Designing an antibody Fv against a Halovenus helix-turn-helix protein

The target was an IclR helix-turn-helix domain-containing protein from Halovenus, possibly a single domain of it. Its site combined an acidic patch, a hydrophobic spot with basic residues nearby, and a further acidic stretch. All structures and outcomes here were computed, so they are predictions of binding, not measurements.

Target sequence: MTDTRVQSGWELVAAEDEAAAVIAGLLAVEPEREYTRSELADAAGVPLKTLYLVDIFEELATLGMLDRVDDPGAESEVCYRINEESDVYQAAHQFDEVVNDNR

Starting Fv: VH: QVQLVESGGGVVQPGRSLRLSCAASGFTFSYYVMHWVRQTPDRGLEWVAIISKLGFSKFYADSVKGRFTISRDNYKNTLYLQMNSLRAEDTAVYFCARFEKLSADTYFIDYWGQGTLVTVSS VL: DIQMTQSPSTLSASVGDRVTITCRASQSVDDYLAWYQQKPGKAPKLLIYKADELHTGVPSRFSGSGSGTEFTLTISGLQPDDFVTYYCLQQQPSFTFGQGTKVEIK

Co-folded model of the target and the binder:
């Protein structure tokens, strides 16, 4: 069967139930600190076990919304910093504000 | 139409390495989480490893952690299992399996390949 | 790891019988449990997911029940093709199968 879905940036949000919650959580926390995956999952209200089933944090890092803070060889402590100057962060923040202002 | 075909099995000595491949067709490979599962006549089915859709997240059974590495190439529609430091207890038929995730709380393994036999003997 | 204890190991029955297979988890897995059927020389086939949801194309004589730590697969009106092996699978990170139940013709 041919996939007829429209190619859209909205597939980032539609691909996983967790995606909208994660983005909302990122918009709600202090952007000037580093966070572990577990801390970001907690902020988003996403169950920790789903980290193994989804790629949302790494997708957002690829898009520039998150900066991955790596220590080479430190596999269990991947951390992220929110890049509030990124185009994706600013667009998400503005969308959230406009929607809330008109509801 | 979903097809999963494992290859790379064979007979190897303990301590050696082997790499399994699973060729996927009939579906959009990058939309699915993938598993490796193995089976022996006396132990039945044993889950081995899981890899996320884009390959950023990987999780392993304790019995293989540190020795096995799951990976995928979404351009080639292929799943891999690198098996190092093989032991006699790793002897099994190895299946690749597709994992359907309908929502955060609804998911299951829905399609399996035919399996490839790995025999570890001295 | 969560241990899964499946019983019985072997079950003898006749065509038309109703049979029940049980899986017990060492700790709660909520409803993250699936049942698989495996014919000799074939890959496993999904029957039931989320404890009681029939997978597409599975006959209605198969049903699942349970939550938490105790789960059952019921086959109502056994058919000739049903005399094969069944496995449960818990699906929390670290996925664990039961040992299997072979259903044999009496």
């Amino acid at each position: 069967m041919t996939d007829t879905r429209v190619q859209s940036g909205w597939e980032l949000v539609a691909a996983e139930d967790e995606a909208a919650a994660v983005i909302a959580g990122l918009l709600a926390v202090e952007p000037e600190r580093e966070y572990t995956r577990s801390e970001l999952a907690d902020a988003a209200g996403v169950p920790l076990k789903t980290l193994y089933l989804v790629d949302i944090f790494e997708e957002l890092a690829t898009l520039g919304m998150l900066d991955r803070v790596d220590d080479p060889g430190a596999e269990s402590e991947v951390c992220y910093r929110i890049n509030e100057e990124s185009d994706v962060y600013q667009a998400a923040h503005q969308f959230d504000e406009v929607v809330n202002d008109n509801r | 139409q979903v097809q999963l075909v494992e290859s790379g099995g064979g007979v190897v000595q303990p301590g050696r390495s082997l790499r399994l491949s699973c060729a996927a067709s009939g579906f959009t490979f990058s939309y699915y989480v993938m598993h490796w599962v193995r089976q022996t006549p006396d132990r039945g089915l044993e889950w081995v490893a899981i890899i996320s859709k884009l390959g950023f997240s990987k999780f392993y059974a304790d019995s293989v952690k540190g020795r096995f590495t799951i990976s995928r190439d979404n351009y080639k529609n292929t799943l891999y299992l690198q098996m190092n430091s093989l032991r006699a207890e790793d002897t099994a038929v190895y299946f690749c399996a597709r994992f359907e995730k309908l929502s955060a709380d609804t998911y299951f393994i829905d399609y399996w390949g035919q399996g490839t036999l790995v025999t570890v003997s001295s | 790891d969560i241990q899964m204890t499946q019983s019985p190991s072997t079950l003898s029955a006749s065509v038309g019988d109703r049979v029940t297979i049980t899986c017990r988890a060492s700790q709660s897995v909520d409803d993250y449990l699936a049942w698989y059927q495996q014919k000799p020389g074939k890959a496993p086939k999904l029957l039931i997911y989320k404890a009681d949801e029939l997978h597409t194309g599975v006959p209605s004589r198969f049903s699942g029940s349970g939550s938490g730590t105790e789960f059952t697969l019921t086959i109502s009106g056994l058919q000739p093709d049903d005399f094969v092996t069944y496995y449960c699978l818990q699906q929390q990170p670290s996925f664990t199968f039961g040992q299997g139940t072979k259903v044999e013709i009496k």

Numbering is sequential along each chain. Binder residues carry VH or VL, and all others belong to the target. At the start, CDR-H2 lay against Tyr52, Asp55, Glu58 and Glu59, CDR-H3 reached Leu53 and the stretch from Glu16 to Glu18, and VL touched Lys49. Each design was made from, and compared with, the best so far, called the template.

The short version for VH F99L with VH Y107K: likely no change in predicted binding. Both CDR-H3 rings had rested on Leu53, and neither replacement kept a steady contact. The pose shifted, and VH Ile50 and VH Phe59 met Leu53 instead, which may have compensated. The starting Fv remained the template.

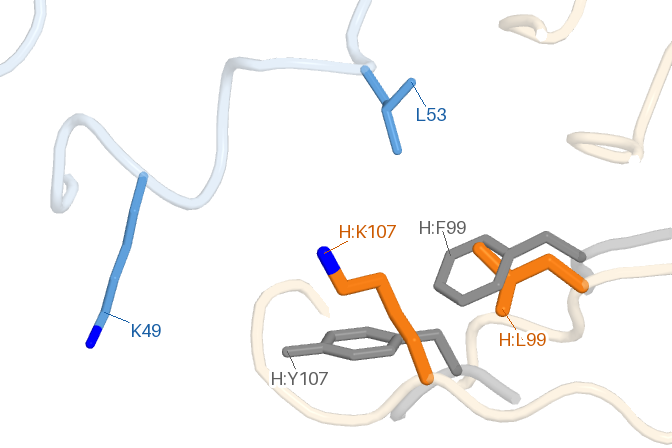
VH Y107K and F99L near Lys49 and Leu53, with old side chains gray, new ones orange and target residues blue. Only one of the repeated predictions is pictured each time, with dashes for its possible hydrogen bonds; the text follows the consensus of the predictions, so the two can differ.

For VH F56Y, VH K58I and VL P93I together, the annotation was affinity-enhancing, as predicted by the model. VH Tyr56 kept the backbone hydrogen bond to Asp55 and the packing against Asp55 and Glu58. VH position 58 made no steady contact either way, and VL Ile93 only grazed Tyr52, where proline had leaned on both Tyr52 and Lys49. New hydrogen bonds joined VH Ser57 to the Val54 backbone and VH Tyr107 to Lys49. No single change could be credited, and all three entered the template.

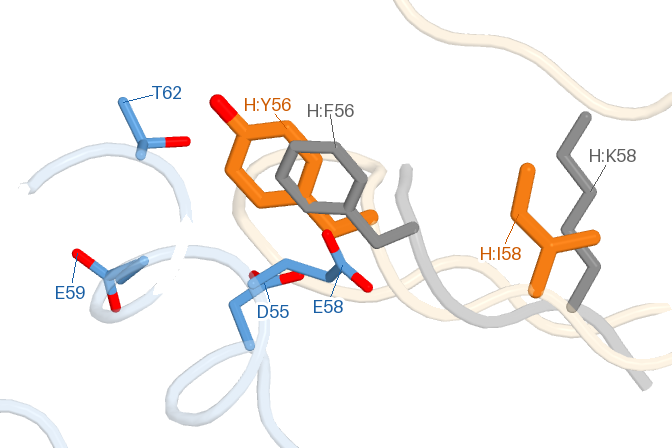
VH F56Y and K58I, shown with Asp55, Glu58, Glu59 and Thr62.

As far as predicted binding went, VH S52Q with VH L54F was highly detrimental. In CDR-H2, VH Ser52 had hydrogen-bonded to Asp55, whereas glutamine reached for the Tyr52 backbone. VH Phe54 lost the leucine's backbone bond to Asp55 and its contact with Glu59, and VH Tyr56 also lost its bond to Asp55. The bulkier pair seemed to loosen the loop's hold on that aspartate.

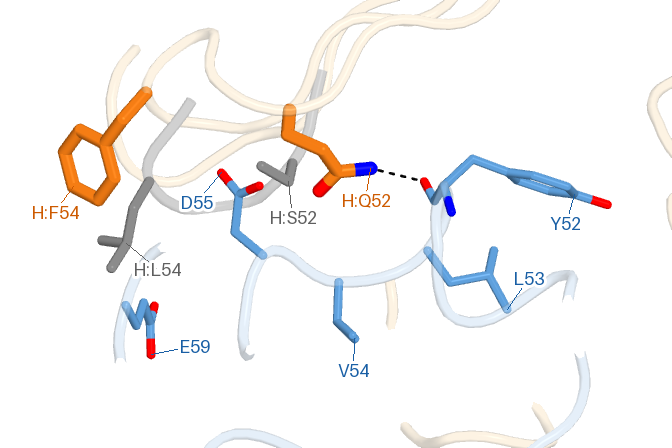
VH S52Q and L54F beside the stretch from Tyr52 to Asp55, and Glu59.

The consequence of VH K53Y was that modelled binding worsened greatly. This CDR-H2 lysine had formed a salt bridge with Glu16, and with tyrosine the Fv could not be placed reliably. A neutral ring cannot supply that charge pairing, a plausible cause of the loss.

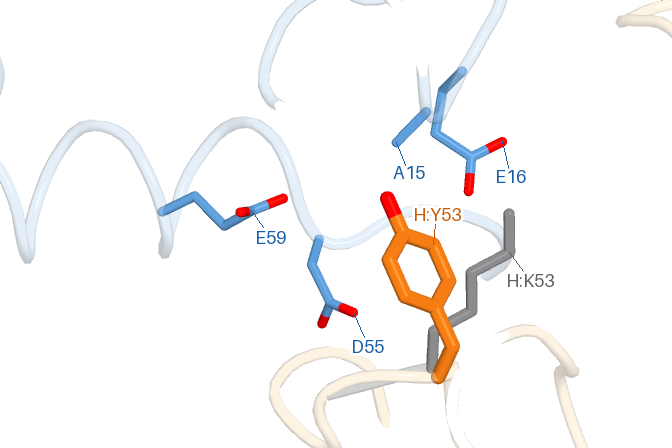
VH K53Y laid onto the earlier pose, near Ala15, Glu16, Asp55 and Glu59.

Predicted affinity after VL Q91R was sharply reduced. Old and new side chains at this CDR-L3 position both merely brushed Lys49. However, the pose moved, breaking the salt bridges from VH Lys53 to Glu16 and from VH Lys101 to Glu16 and Glu18. The damage apparently arose away from the change itself.

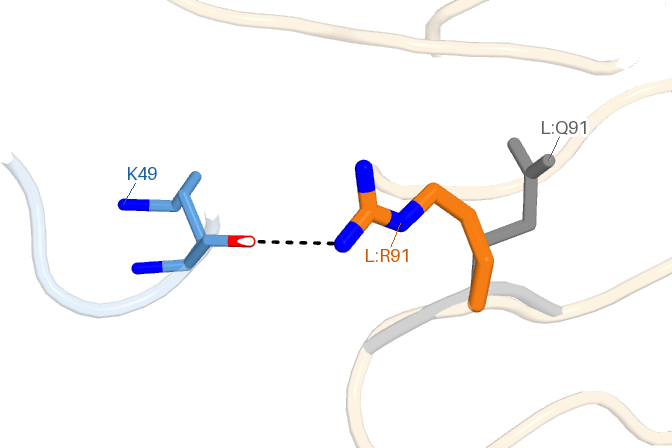
VL Q91R near Lys49, with the old binder laid onto the new pose.

In short, VH S52K with VL Y32Q and VL S94F was predicted to bind worse. VH Lys52 traded the serine's bond to Asp55 for bonds to the backbone of Leu51, Tyr52 and Val54. VL Phe94 added packing against Leu48 and Tyr52, while VL position 32 stayed marginal. These additions evidently did not make up for VH Leu54 losing its hold on Asp55 and Glu59.

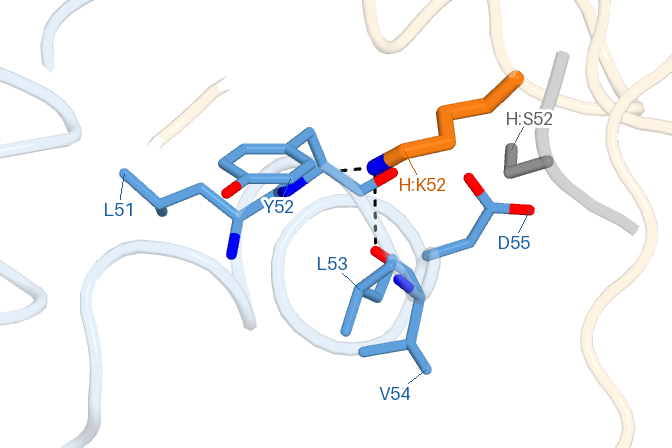
VH S52K among Leu51, Tyr52, Leu53, Val54 and Asp55.

VH S57R was annotated as affinity-enhancing in the prediction. The CDR-H2 serine had touched Tyr52 and bonded to the Val54 backbone. Arginine formed a salt bridge with Glu58, bonded to the Tyr52 backbone and lay against Leu53 and Arg37, while VH Ile50 and VH Phe59 closed onto Leu53. These gains presumably outweighed the like charge of Arg37, and this design became the template.

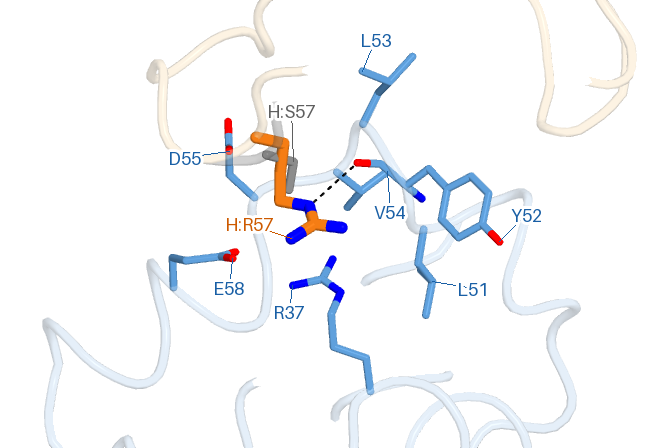
VH S57R with Arg37, Tyr52, Leu53, Val54 and Glu58.

For computed binding, the combination of VH L54N, VH Y56V and VH F99Y was strongly detrimental. VH Asn54 added a hydrogen bond to Asp55 but no longer reached Glu59. VH Val56 kept only the Glu58 contact, giving up the backbone bond to Asp55, while VH Tyr99 sat on Leu53 as before. Reduced coverage of the acidic patch was a possible cause.

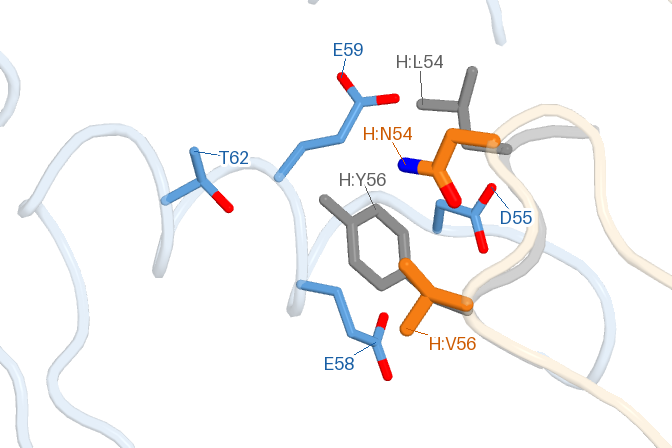
VH L54N and Y56V facing Asp55, Glu58, Glu59 and Thr62.

With VH L54R, predicted binding held roughly steady. Arginine preserved the backbone bond and packing at Asp55, and replaced the leucine's packing against Glu59 with a salt bridge. An exposed ion pair often earns little more than the cost of shedding its water, which may explain the tie. The template kept leucine.

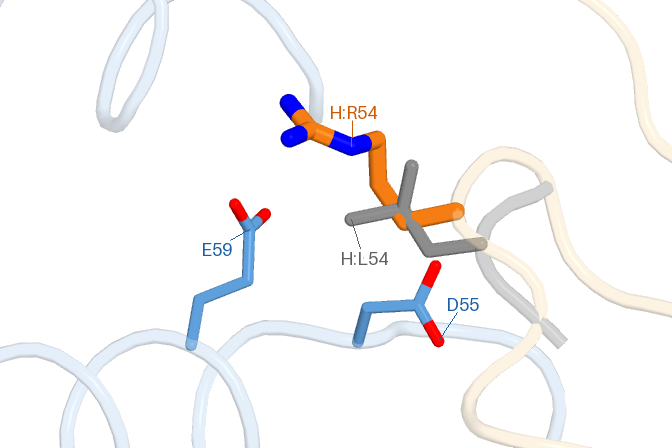
VH L54R next to Asp55 and Glu59.

Expected affinity after VH L54K, VH Y56S and VH R57Q was reduced. VH Lys54 paired with Glu59, and VH Ser56 added a hydrogen bond to Asp55. VH Gln57, though, only rested on Tyr52, without the arginine's salt bridge or backbone bond, and VH Ile50 and VH Phe59 left Leu53. Undoing the earlier gain at VH position 57 probably contributed.

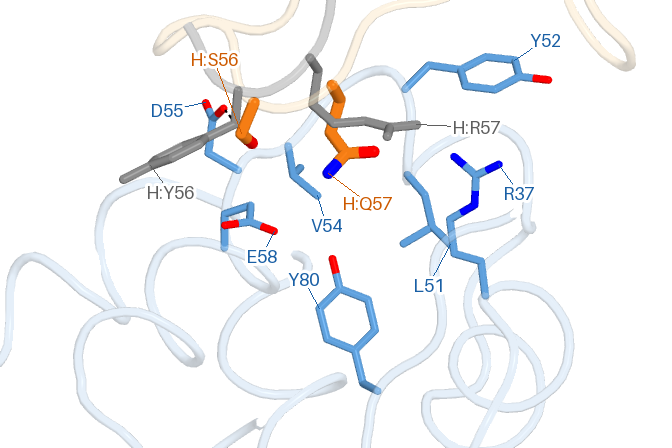
VH R57Q and Y56S, shown with Arg37, Tyr52, Asp55 and Glu58.

The short version for VH F99H with VH K101R was better predicted binding. In CDR-H3, histidine made only glancing contact with Leu53, less than phenylalanine had. VH Arg101 kept the salt bridges to Glu16 and Glu18 and added a hydrogen bond to the Thr50 backbone. Arginine's broad charged head suits such bridging, although its effect was not isolated. Both changes joined the template.

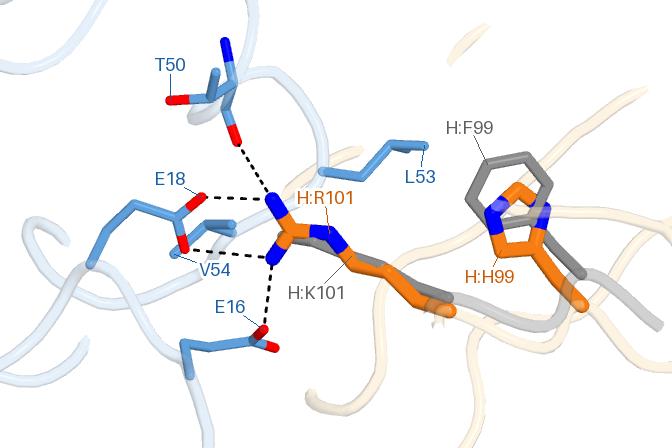
VH K101R and F99H near Glu16, Glu18, Thr50 and Leu53.

The computed annotation for VH Y31F, VH S52I and VH R57Y was strongly affinity-reducing. No dependable pose emerged, so the new contacts were unknown. VH Tyr31 in CDR-H1 had hardly met Arg5, but the other changes removed the side chains that bonded to Asp55 and Glu58, making them the likelier causes.

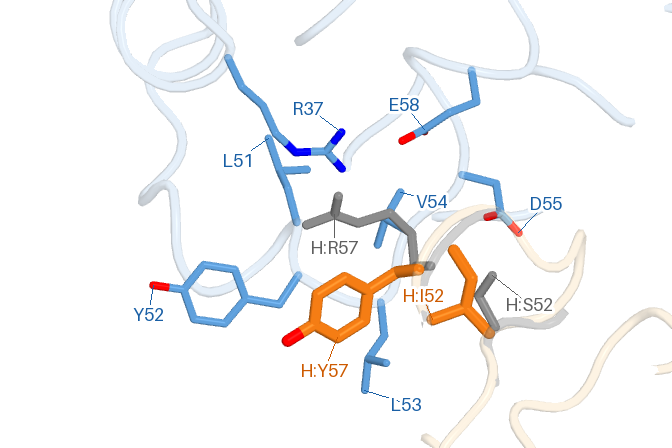
VH R57Y and S52I laid onto the earlier pose, with Arg37, Leu53, Asp55 and Glu58.

As far as modelled binding went, VL Y32F was about neutral. Either ring at this CDR-L1 position just skimmed Lys49, so the hydroxyl seemed dispensable. VL Gln92 gained a hydrogen bond to Lys49 without evident benefit, and the template stayed as it was.

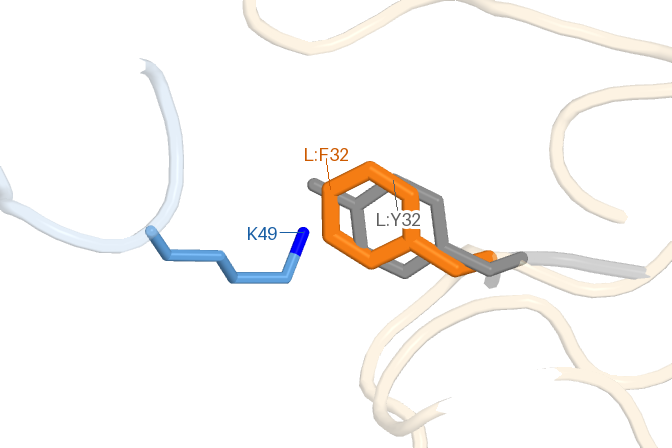
VL Y32F beside Lys49.

Under VH S52I with VH S103R, predicted binding worsened markedly. Isoleucine pressed against Leu53, Val54 and Asp55 but could not hydrogen-bond to the aspartate, and VH Arg57 and VH Phe59 came off Leu53. In CDR-H3, VH Arg103 scarcely reached Asp17, like the serine before it, so its charge found no firm partner.

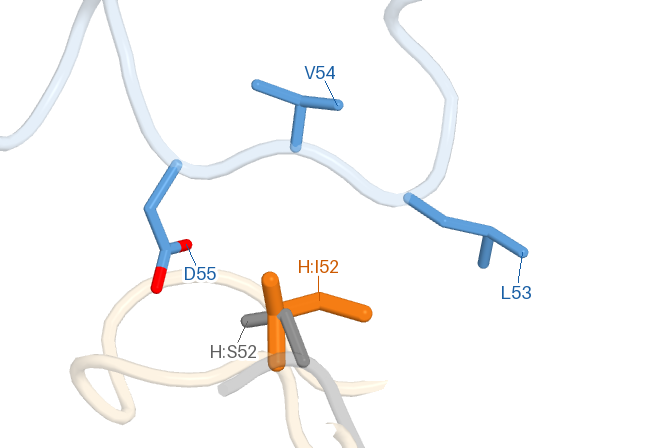
VH S52I against Leu53, Val54 and Asp55.

Computed affinity after VH L54H and VH R57Y was greatly reduced. VH His54 held Asp55 but lost Glu59. VH Tyr57 hydrogen-bonded to Arg37 and packed broadly, yet lacked the Glu58 salt bridge and the Tyr52 backbone bond. VH Tyr56 also lost its backbone bond to Asp55. Removing the like charge beside Arg37 was apparently poor compensation.

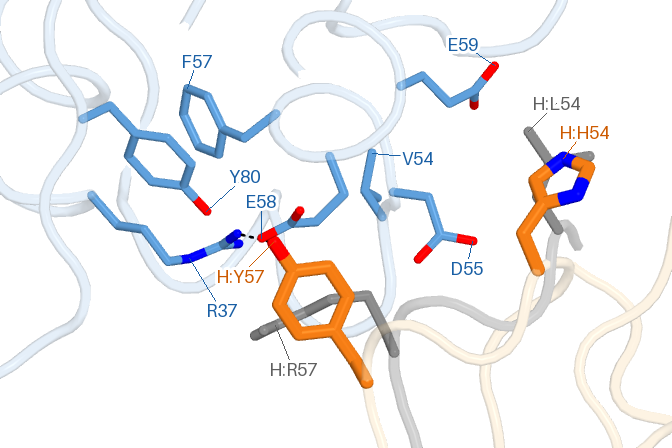
VH R57Y and L54H with Arg37, Val54, Asp55, Glu58 and Glu59.

Put briefly, VH S52M was predicted to bind far worse. Methionine contacted Leu53, Val54 and Asp55 without the serine's hydrogen bond. VH Arg57 and VH Phe59 left Leu53, and VH Arg101 lost Glu16. This change isolated the position, and suggested a need for small size as well as polarity, since designs with glutamine, lysine or isoleucine there had also fallen behind.

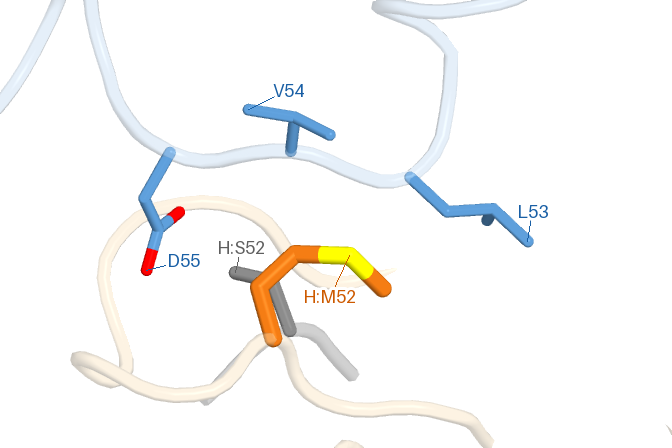
VH S52M alongside Leu53, Val54 and Asp55.

VH K53R, VH Y56E and VL Y32R together were predicted to be affinity-reducing. VH Arg53 kept the Glu16 salt bridge but lost the lysine's bond to the Ala15 backbone. VH Glu56 lacked the bond to Thr62 that tyrosine made in this template, and brought negative charge beside Asp55 and Glu58, where repulsion would be expected. VL Arg32 had no lasting contact.

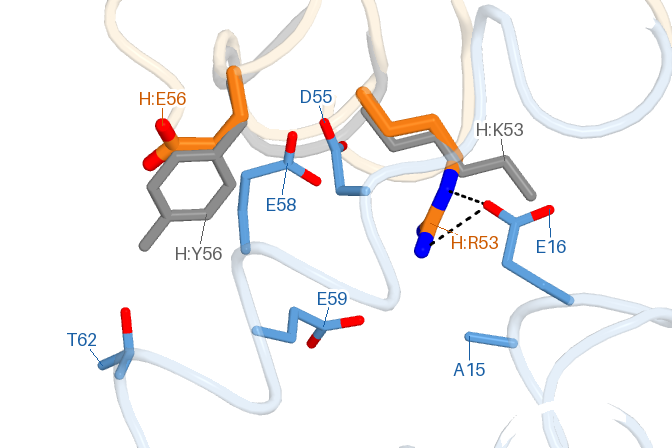
VH Y56E and K53R near Ala15, Glu16, Asp55, Glu58 and Thr62.

The best design overall carried VH F56Y, S57R, K58I, F99H and K101R, plus VL P93I. It was predicted to bind far better than the start, with a confidently modelled interface.

Final Fv: VH: QVQLVESGGGVVQPGRSLRLSCAASGFTFSYYVMHWVRQTPDRGLEWVAIISKLGYRIFYADSVKGRFTISRDNYKNTLYLQMNSLRAEDTAVYFCARHERLSADTYFIDYWGQGTLVTVSS VL: DIQMTQSPSTLSASVGDRVTITCRASQSVDDYLAWYQQKPGKAPKLLIYKADELHTGVPSRFSGSGSGTEFTLTISGLQPDDFVTYYCLQQQISFTFGQGTKVEIK

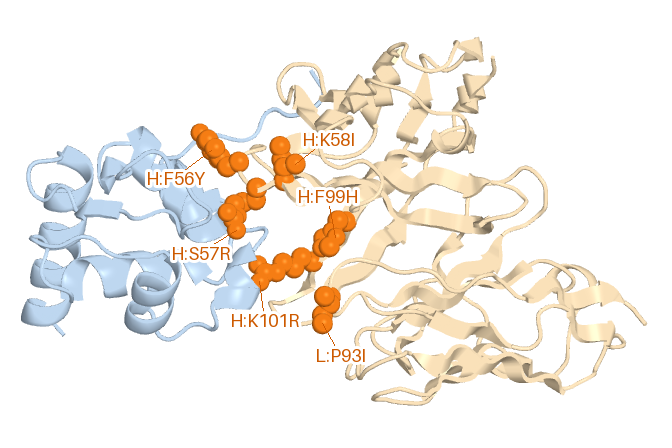
The final complex, with the target pale blue, the binder pale orange and side chains that differ from the start as orange spheres.

The predictions favored an interface carried by CDR-H2 and CDR-H3. Asp55 was best held by a small serine at VH 52 and by backbone bonds from VH 54 and VH 56. Leucine or arginine at VH 54 reached Glu59, and tyrosine at VH 56 covered Glu58 and bonded to Thr62. Positive charges served where they had acidic partners: VH Lys53 with Glu16, VH Arg57 with Glu58, and VH Arg101 with Glu16 and Glu18. Leu53 took hydrophobic packing from VH Ile50 and VH Phe59.

The predictions argued against larger side chains at VH 52, tyrosine at VH 53 and arginine at VL 91. Less certainly, since those changes came in groups, they disfavored neutral replacements for VH Arg57 and small or acidic residues at VH 56. Added contacts generally did not pay when they cost the hold on Asp55 or the established salt bridges.